Minibinder mutations against a DUF732 domain-containing protein

The site on this Mycobacteriaceae protein posed a mixed chemical problem. Its helices exposed aliphatic and aromatic side chains among acidic ones, so a binder had to cover nonpolar surface without stranding the charges beside it.

Target sequence: MITHLNRLLATCGLASIGLIAAAPAQADQYDFVADLDSNGVLYSSILDVIDQGKMACRLMRSGAGVPAALNFVSRGGYSDFETGIIVADASIYMCPDTQPVVRAFLHPAGNGNTST

Starting binder, 69 residues in four helices: NTVEENIRLVGPETFAALLDRVELRSGPPDREARDAIEAFFEDFYAEHGEDAPPELLNASFREFKRRRQ

Structure prediction before any mutation:
Amino acid sequence: MITHLNRLLATCGLASIGLIAAAPAQADQYDFVADLDSNGVLYSSILDVIDQGKMACRLMRSGAGVPAALNFVSRGGYSDFETGIIVADASIYMCPDTQPVVRAFLHPAGNGNTST
Amino acid sequence: NTVEENIRLVGPETFAALLDRVELRSGPPDREARDAIEAFFEDFYAEHGEDAPPELLNASFREFKRRRQ
Repeated sequence: MITHLNRLLATCGLASIGLIAAAPAQADQYDFVADLDSNGVLYSSILDVIDQGKMACRLMRSGAGVPAALNFVSRGGYSDFETGIIVADASIYMCPDTQPVVRAFLHPAGNGNTST
Repeated sequence: NTVEENIRLVGPETFAALLDRVELRSGPPDREARDAIEAFFEDFYAEHGEDAPPELLNASFREFKRRRQ
């Protein structure tokens, strides 16, 4: 059997306090805004656009899917391109756990229906 | 509401194209920009308090972006 890729288990067992605070401190909303700016999204309120990204995340996490997130954000007065970028950047930077929801939207069926 | 009857939602093909645009730039696009935005929020609330008017933050942020460009 040659199918094994042994994982390197390098255990430096330094017990440090950083276990909880380290994970969430990577300021997702700041990466989100920075990438919106890079893509030329014009928001009139940075507070509103951050809230819109958070709500898009809530909708995608709740099972409402990408269409619900897009519909919600579109009501903020954005162009179709801006709306899509806001939802995409939210999924990448604010709520990466929603990537399966994004994949489902991009691959709605793959034509796997076997109607019986 | 005729506009609502038109499909105004971004469809899957359009969203896929936009996601590709973002992912093509998905390397750390601008850590300096990200860090500057974080510092702006920290400095603003340190100066004005958590109950500062949203209009003041929005206006201050527009000026901040203008200075960085």

All structures were models, and every effect on binding was predicted by evaluating those modelled interfaces, not measured. Each mutant was made from the best design so far, the incumbent, and compared with it. Mutated residues always belonged to the binder.

1. Pro12Ile/Ile37Lys was predicted to weaken binding greatly. Pro12 had touched target Phe105, and Ile37, in helix 3, had rested on target Tyr30, Val33 and Ala34. A charge on that nonpolar patch may have been costly, but the mutant could not be placed reliably, and neither mutation was tested alone.

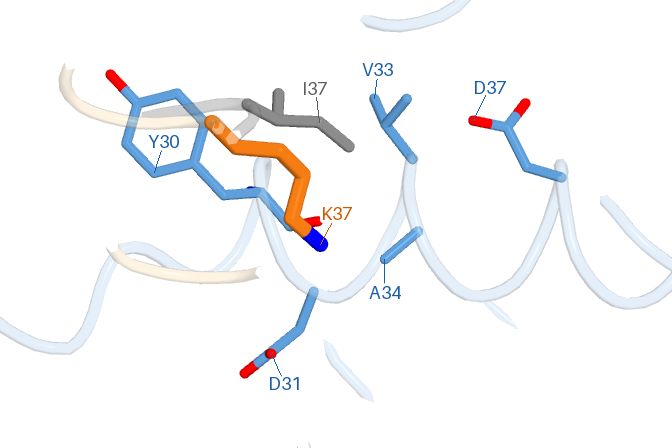
Ile37Lys, laid onto the earlier pose near target Tyr30, Val33 and Ala34, with the old side chain gray, the new one orange and target residues blue. Here and below, any dashes link polar atoms that lie close in one sampled model; some don't hold up in repeat predictions, and the text doesn't count them.

2. Pro29Ala/Arg34Leu/Ile37Leu was predicted to be deleterious. Both leucines kept their predecessors' packing partners, but Leu34 could not replace the salt bridge to target Asp31, a plausible cost. Loop position 29 lost its faint contact with target Tyr93, and the pose shifted, further obscuring the cause.

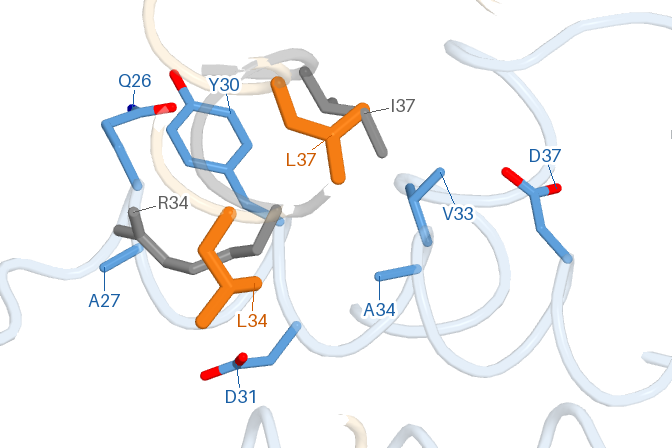
Arg34Leu/Ile37Leu beside target Tyr30, Asp31, Val33 and Ala34.

3. For Phe15Leu/Pro29Arg/Phe61Gly, the prediction was much weaker binding. No dependable pose emerged. Phe15, in helix 2, had covered a hydrophobic patch including target Val66, Leu70, Val87 and Phe105, while Phe61, in helix 4, had met target Tyr43 and Ile46. Removing both rings probably sacrificed substantial packing, although Arg29 may have contributed.

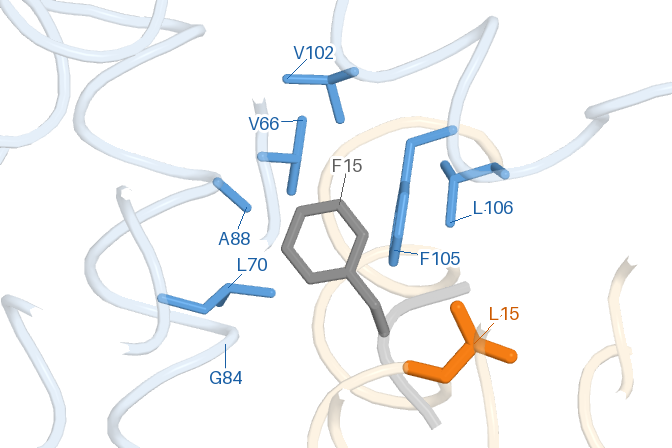
Phe15Leu with target Val66, Leu70, Ala88 and Phe105.

4. Asn58Trp was predicted to strengthen binding and became the incumbent. In helix 4, Asn58 had hydrogen-bonded to target Ser45 and the Ile46 backbone. The indole instead spread across the target from Tyr43 to Ile46, bonding to the Ser44 backbone, and this wider coverage may have helped. The pose also shifted, bringing binder Val3 onto target Pro108 and binder Asn6 onto target Phe105, though mutant 2 had moved similarly without benefit.

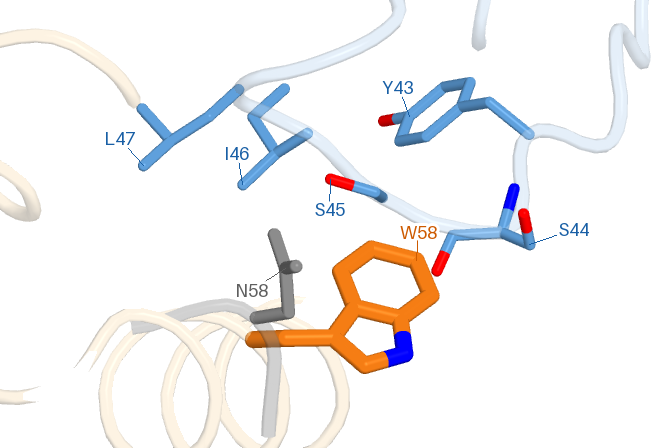
Asn58Trp along target Tyr43, Ser44, Ser45 and Ile46.

5. Arg21Ile was predicted to weaken binding. In the incumbent, this helix 2 arginine formed salt bridges with target Asp35 and Asp89 and a hydrogen bond with target Tyr93. Isoleucine retained only packing on target Ile85 and Ala88. The lost polar network seemed to matter in this background, even though binder Arg25 took over the tyrosine bond.

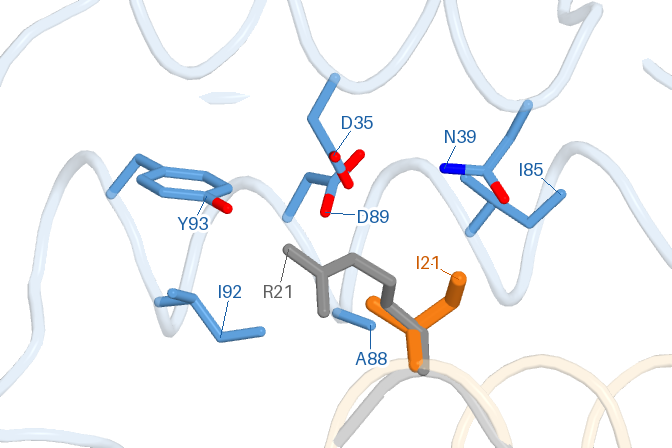
Arg21Ile among target Asp35, Ile85, Ala88, Asp89 and Tyr93.

6. Ala17Gly was predicted to be strongly deleterious. The alanine methyl in helix 2 had nestled against target Phe81, Gly84 and Ile85, whereas glycine made no consistent contact. Lost packing and glycine's poor helix propensity were plausible costs in this setting.

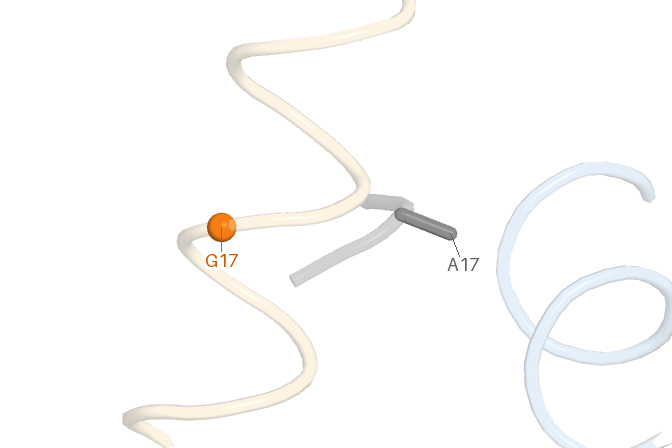
Ala17Gly, with the old binder laid onto the new pose and no target residue near enough to be drawn.

7. Phe15Tyr/Trp58His was predicted to be beneficial, and both mutations were carried forward. Tyr15 preserved packing on target Phe105 and Leu106 and added a hydrogen bond to the latter's backbone. His58 covered less of the target loop than tryptophan had, but bonded to target Ser45 and touched target Leu47. Either could have supplied the gain.

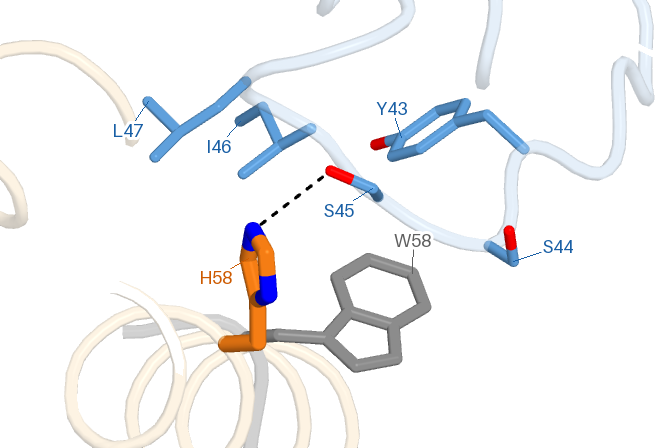
Trp58His beside target Ser44, Ser45, Ile46 and Leu47.

8. With Val3Phe/Asp30Thr/Ile37Val, predicted binding weakened sharply. Phe3, in helix 1, reached beyond target Pro108 to Leu106 and His107, Thr30 gave up a marginal loop contact, and the smaller Val37 kept isoleucine's partners. Binder Arg21 lost touch with target Ile92 and Tyr93, but the contacts did not clearly explain so large a drop.

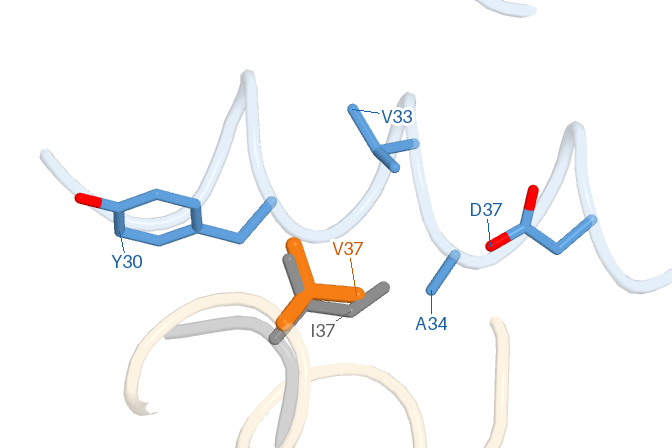
Ile37Val against target Tyr30, Val33 and Ala34.

9. Leu18Lys/Glu23Asp/Arg34Trp was predicted to weaken binding severely. Its placement was too uncertain to show new contacts. Leu18 had sat among target Val87, Ala88, Val102, Phe105 and Leu106, a poor environment for a charge. Glu23 and Arg34 had formed salt bridges with target Arg103 and Asp31, respectively, so each mutation threatened an interaction.

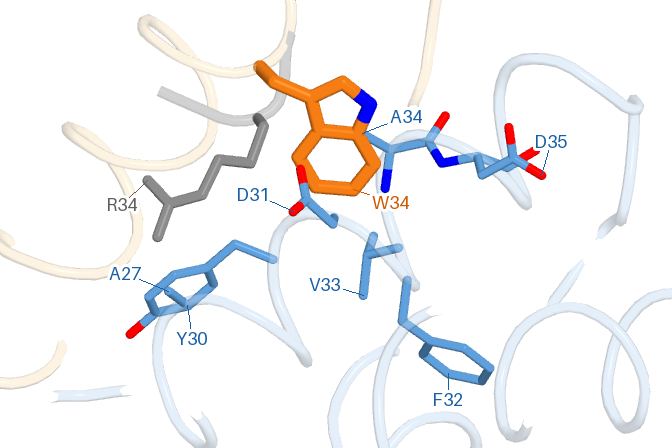
Arg34Trp, laid onto the earlier pose near target Ala27, Tyr30 and Asp31.

10. Val22Tyr was predicted to be deleterious. In helix 2, valine had packed on target Ala88, Val102, Arg103 and Leu106, with its backbone bonded to that arginine. Tyrosine reached target Ile92 and bonded to the target's Gln99 backbone, but lost the contacts with target Ala88 and Arg103. The ring was perhaps too large to sit where valine had.

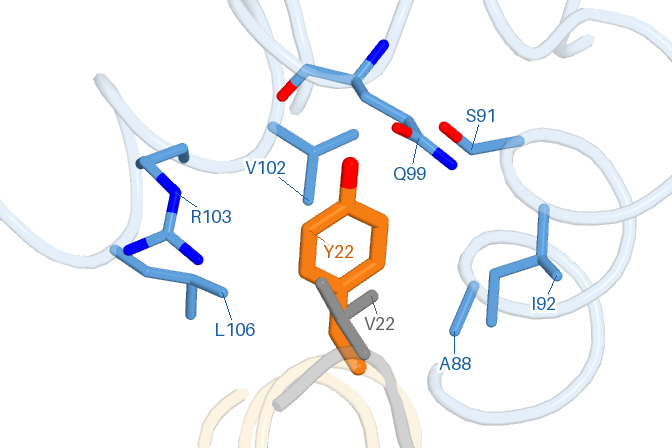
Val22Tyr among target Ala88, Ile92, Gln99, Val102 and Arg103.

11. Ala17Gly/Arg21Ile/His58Asn was predicted to strengthen binding, and all three mutations entered the incumbent. Gly17 only grazed the target and Ile21 again lacked arginine's salt bridges, but binder Ala16 and Asp20 now met target Phe81, and binder Leu18 met target Gly84. The restored Asn58 kept the bond to target Ser45 and added bonds to the target's Ile46 and Leu47 backbone. The first two mutations had each been deleterious alone on an earlier incumbent. Together they may have let helix 2 settle closer, but their share could not be separated from that of Asn58.

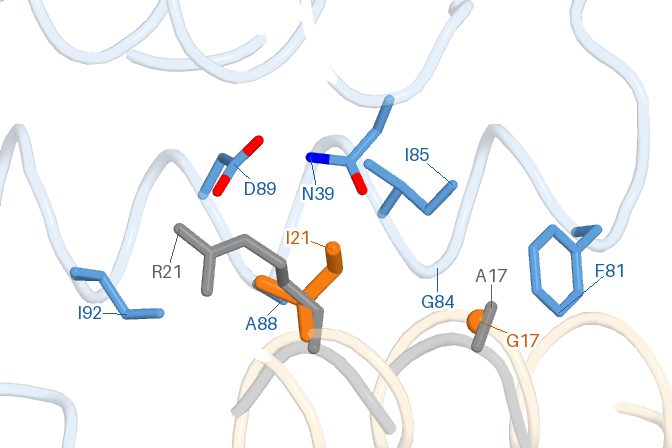
Arg21Ile and Ala17Gly facing target Phe81, Gly84, Ile85 and Ala88.

12. Asn1Gln/Thr14Arg/Asn58Asp was predicted to be neutral. Position 1 remained peripheral. In helix 2, Arg14 exchanged threonine's bond to the target's Asp80 backbone for a salt bridge with that residue and hydrogen bonds to target Asn71 and Ser74. Asp58 kept its bonds to target Ser45 and Ile46 but lost target Leu47, so gains and losses might have cancelled.

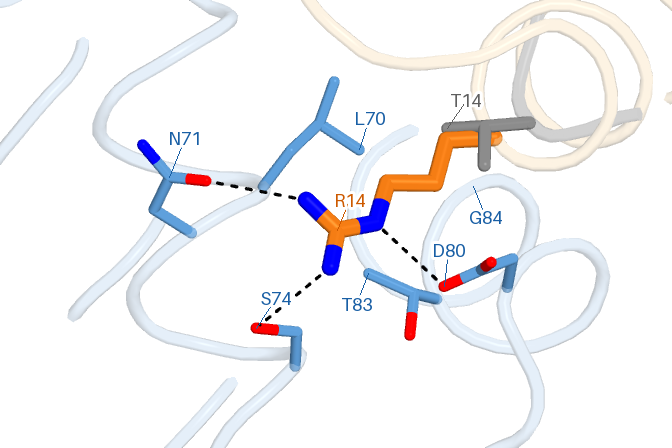
Thr14Arg near target Leu70, Asn71, Ser74 and Asp80.

13. Asn1Gln/Thr14Arg left predicted binding essentially unchanged. Arg14 made the same contacts, while binder Val22 lost its backbone bond to target Arg103. With Asn58 retained, the result suggested that Asp58 had masked no real gain. Desolvating and ordering the flexible arginine may have offset its new bonds.

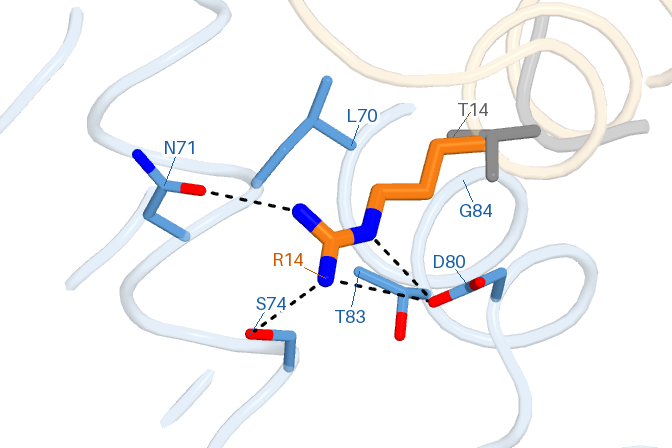
Thr14Arg with target Asn71, Ser74, Asp80 and Thr83.

14. Gly17Leu/Arg34Gln/Phe61Tyr was predicted to be highly deleterious. Leu17 packed on target Phe81, Gly84 and Ile85, but binder Glu13 and Ala16 lost nearby contacts, as if the helix had been wedged outward. Gln34 forfeited arginine's salt bridge, by then with target Asp28. Tyr61 added a hydrogen bond to target Asp37, yet no mutation's effect was isolated.

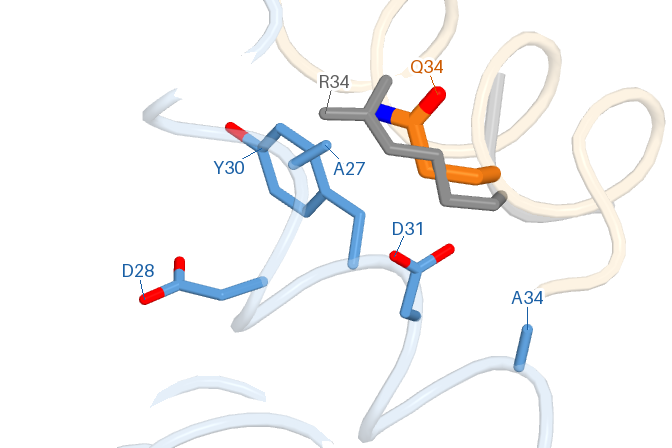
Arg34Gln beside target Asp28, Tyr30 and Asp31.

15. Tyr15Trp was predicted to have a neutral effect. Tryptophan still packed on target Phe105 and Leu106 but dropped the backbone hydrogen bond. That bond was apparently dispensable, or the larger ring compensated for it.

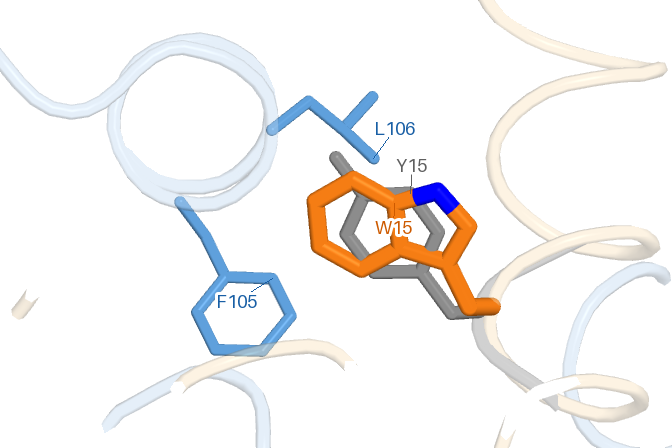
Tyr15Trp against target Phe105 and Leu106.

16. Thr14His/Tyr15Lys/Ile37Trp was predicted to weaken binding substantially. His14 bonded to target Asp80, Lys15 lost target Leu106, and Trp37 exchanged target Tyr30 for a bond to target Asp37. Binder Val3 and Asn6 also lost their contacts. Disrupted packing at either aromatic patch could have been responsible.

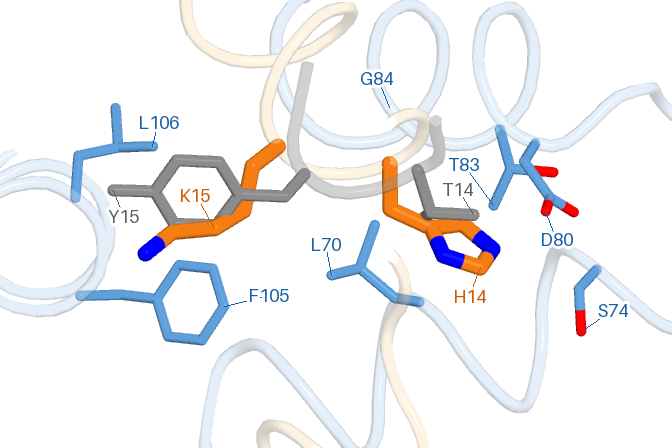
Thr14His/Tyr15Lys near target Leu70, Asp80, Phe105 and Leu106.

17. Leu9Tyr made no appreciable difference to predicted binding. Both side chains in helix 1 touched only target Pro67, so the ring seemed to find nothing more to cover.

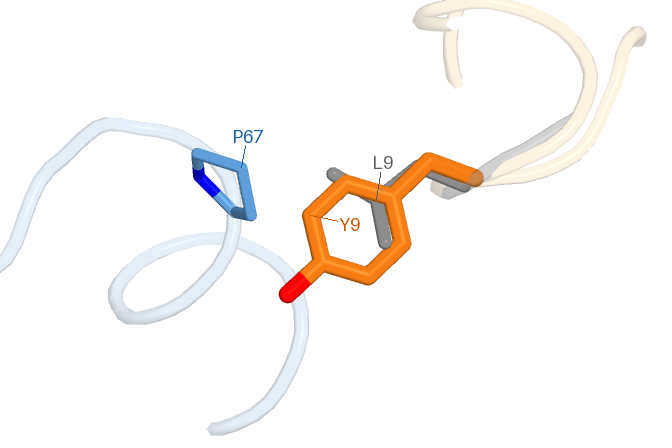
Leu9Tyr next to target Pro67.

18. Thr14Arg/Val22Leu was predicted to be neutral. Arg14 repeated its polar contacts around target Asp80. Leu22 added packing on target Ile92 and Val102 and, unlike tyrosine, preserved the contacts with target Ala88 and Arg103. Modest aliphatic growth therefore appeared tolerable there.

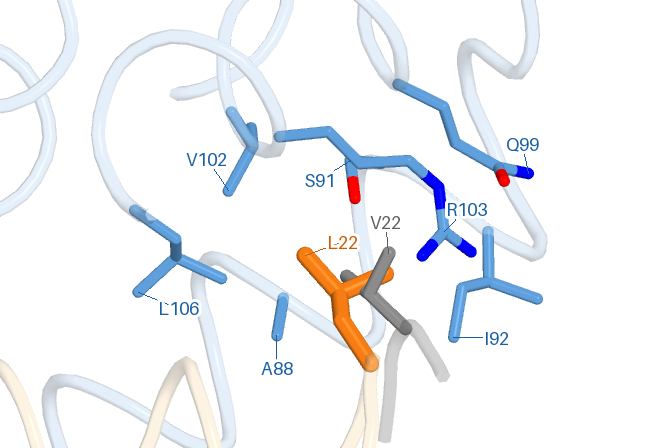
Val22Leu among target Ala88, Ile92, Val102, Arg103 and Leu106.

19. Val10Ser was predicted neither to strengthen nor to weaken binding. Serine kept contact with target Phe105 but lost valine's packing on target Pro67 and Leu70, suggesting that this part of helix 1 contributed little.

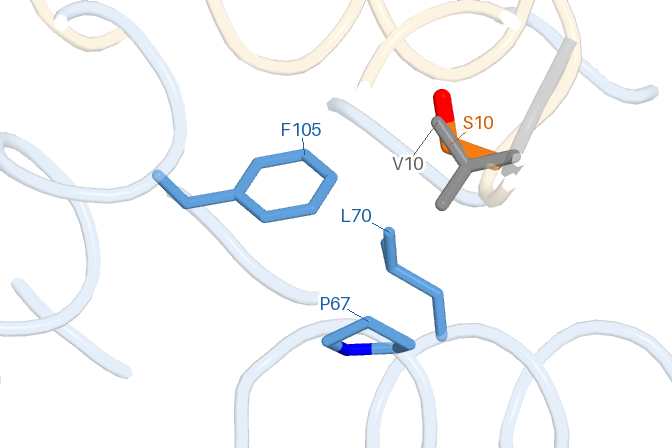
Val10Ser near target Pro67, Leu70 and Phe105.

The best design overall was mutant 11, which differed from the start by Phe15Tyr/Ala17Gly/Arg21Ile, position 58 having returned to asparagine. It had a confidently modelled interface and was predicted to bind far more strongly than the starting design.

Final binder: NTVEENIRLVGPETYAGLLDIVELRSGPPDREARDAIEAFFEDFYAEHGEDAPPELLNASFREFKRRRQ

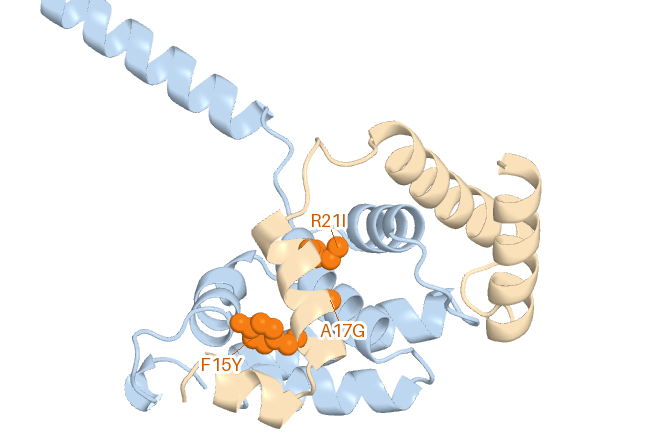
The final complex, with the target pale blue, the binder pale orange and side chains that differ from the start as orange spheres.

The predictions favored a closely fitted helix 2. Binder Leu18 occupied the hydrophobic patch around target Val87, Val102 and Phe105, with tyrosine or tryptophan at binder position 15 and valine or leucine at 22. Binder Glu23 paired with target Arg103. Gly17 and Ile21 were favored only in combination, alongside Asn58, and neither was a safe single mutation.

On helices 3 and 4, the favored designs kept binder Ile37, Phe41 and Phe61 over the surface around target Tyr30 and Ile46, and binder Arg34 and Lys65 beside target aspartates. Support for these was indirect, since none was mutated alone. Binder position 58 accepted varied side chains, all hydrogen-bonding to the target's Ser44 to Leu47 stretch.

The predictions argued against tyrosine at binder position 22 and, less directly, against lysine on the nonpolar patches, bulk at 17, or replacing Arg34 or Ile37. Changes at binder positions 1, 9 and 10, and extra polar contacts from Arg14, brought no predicted gain.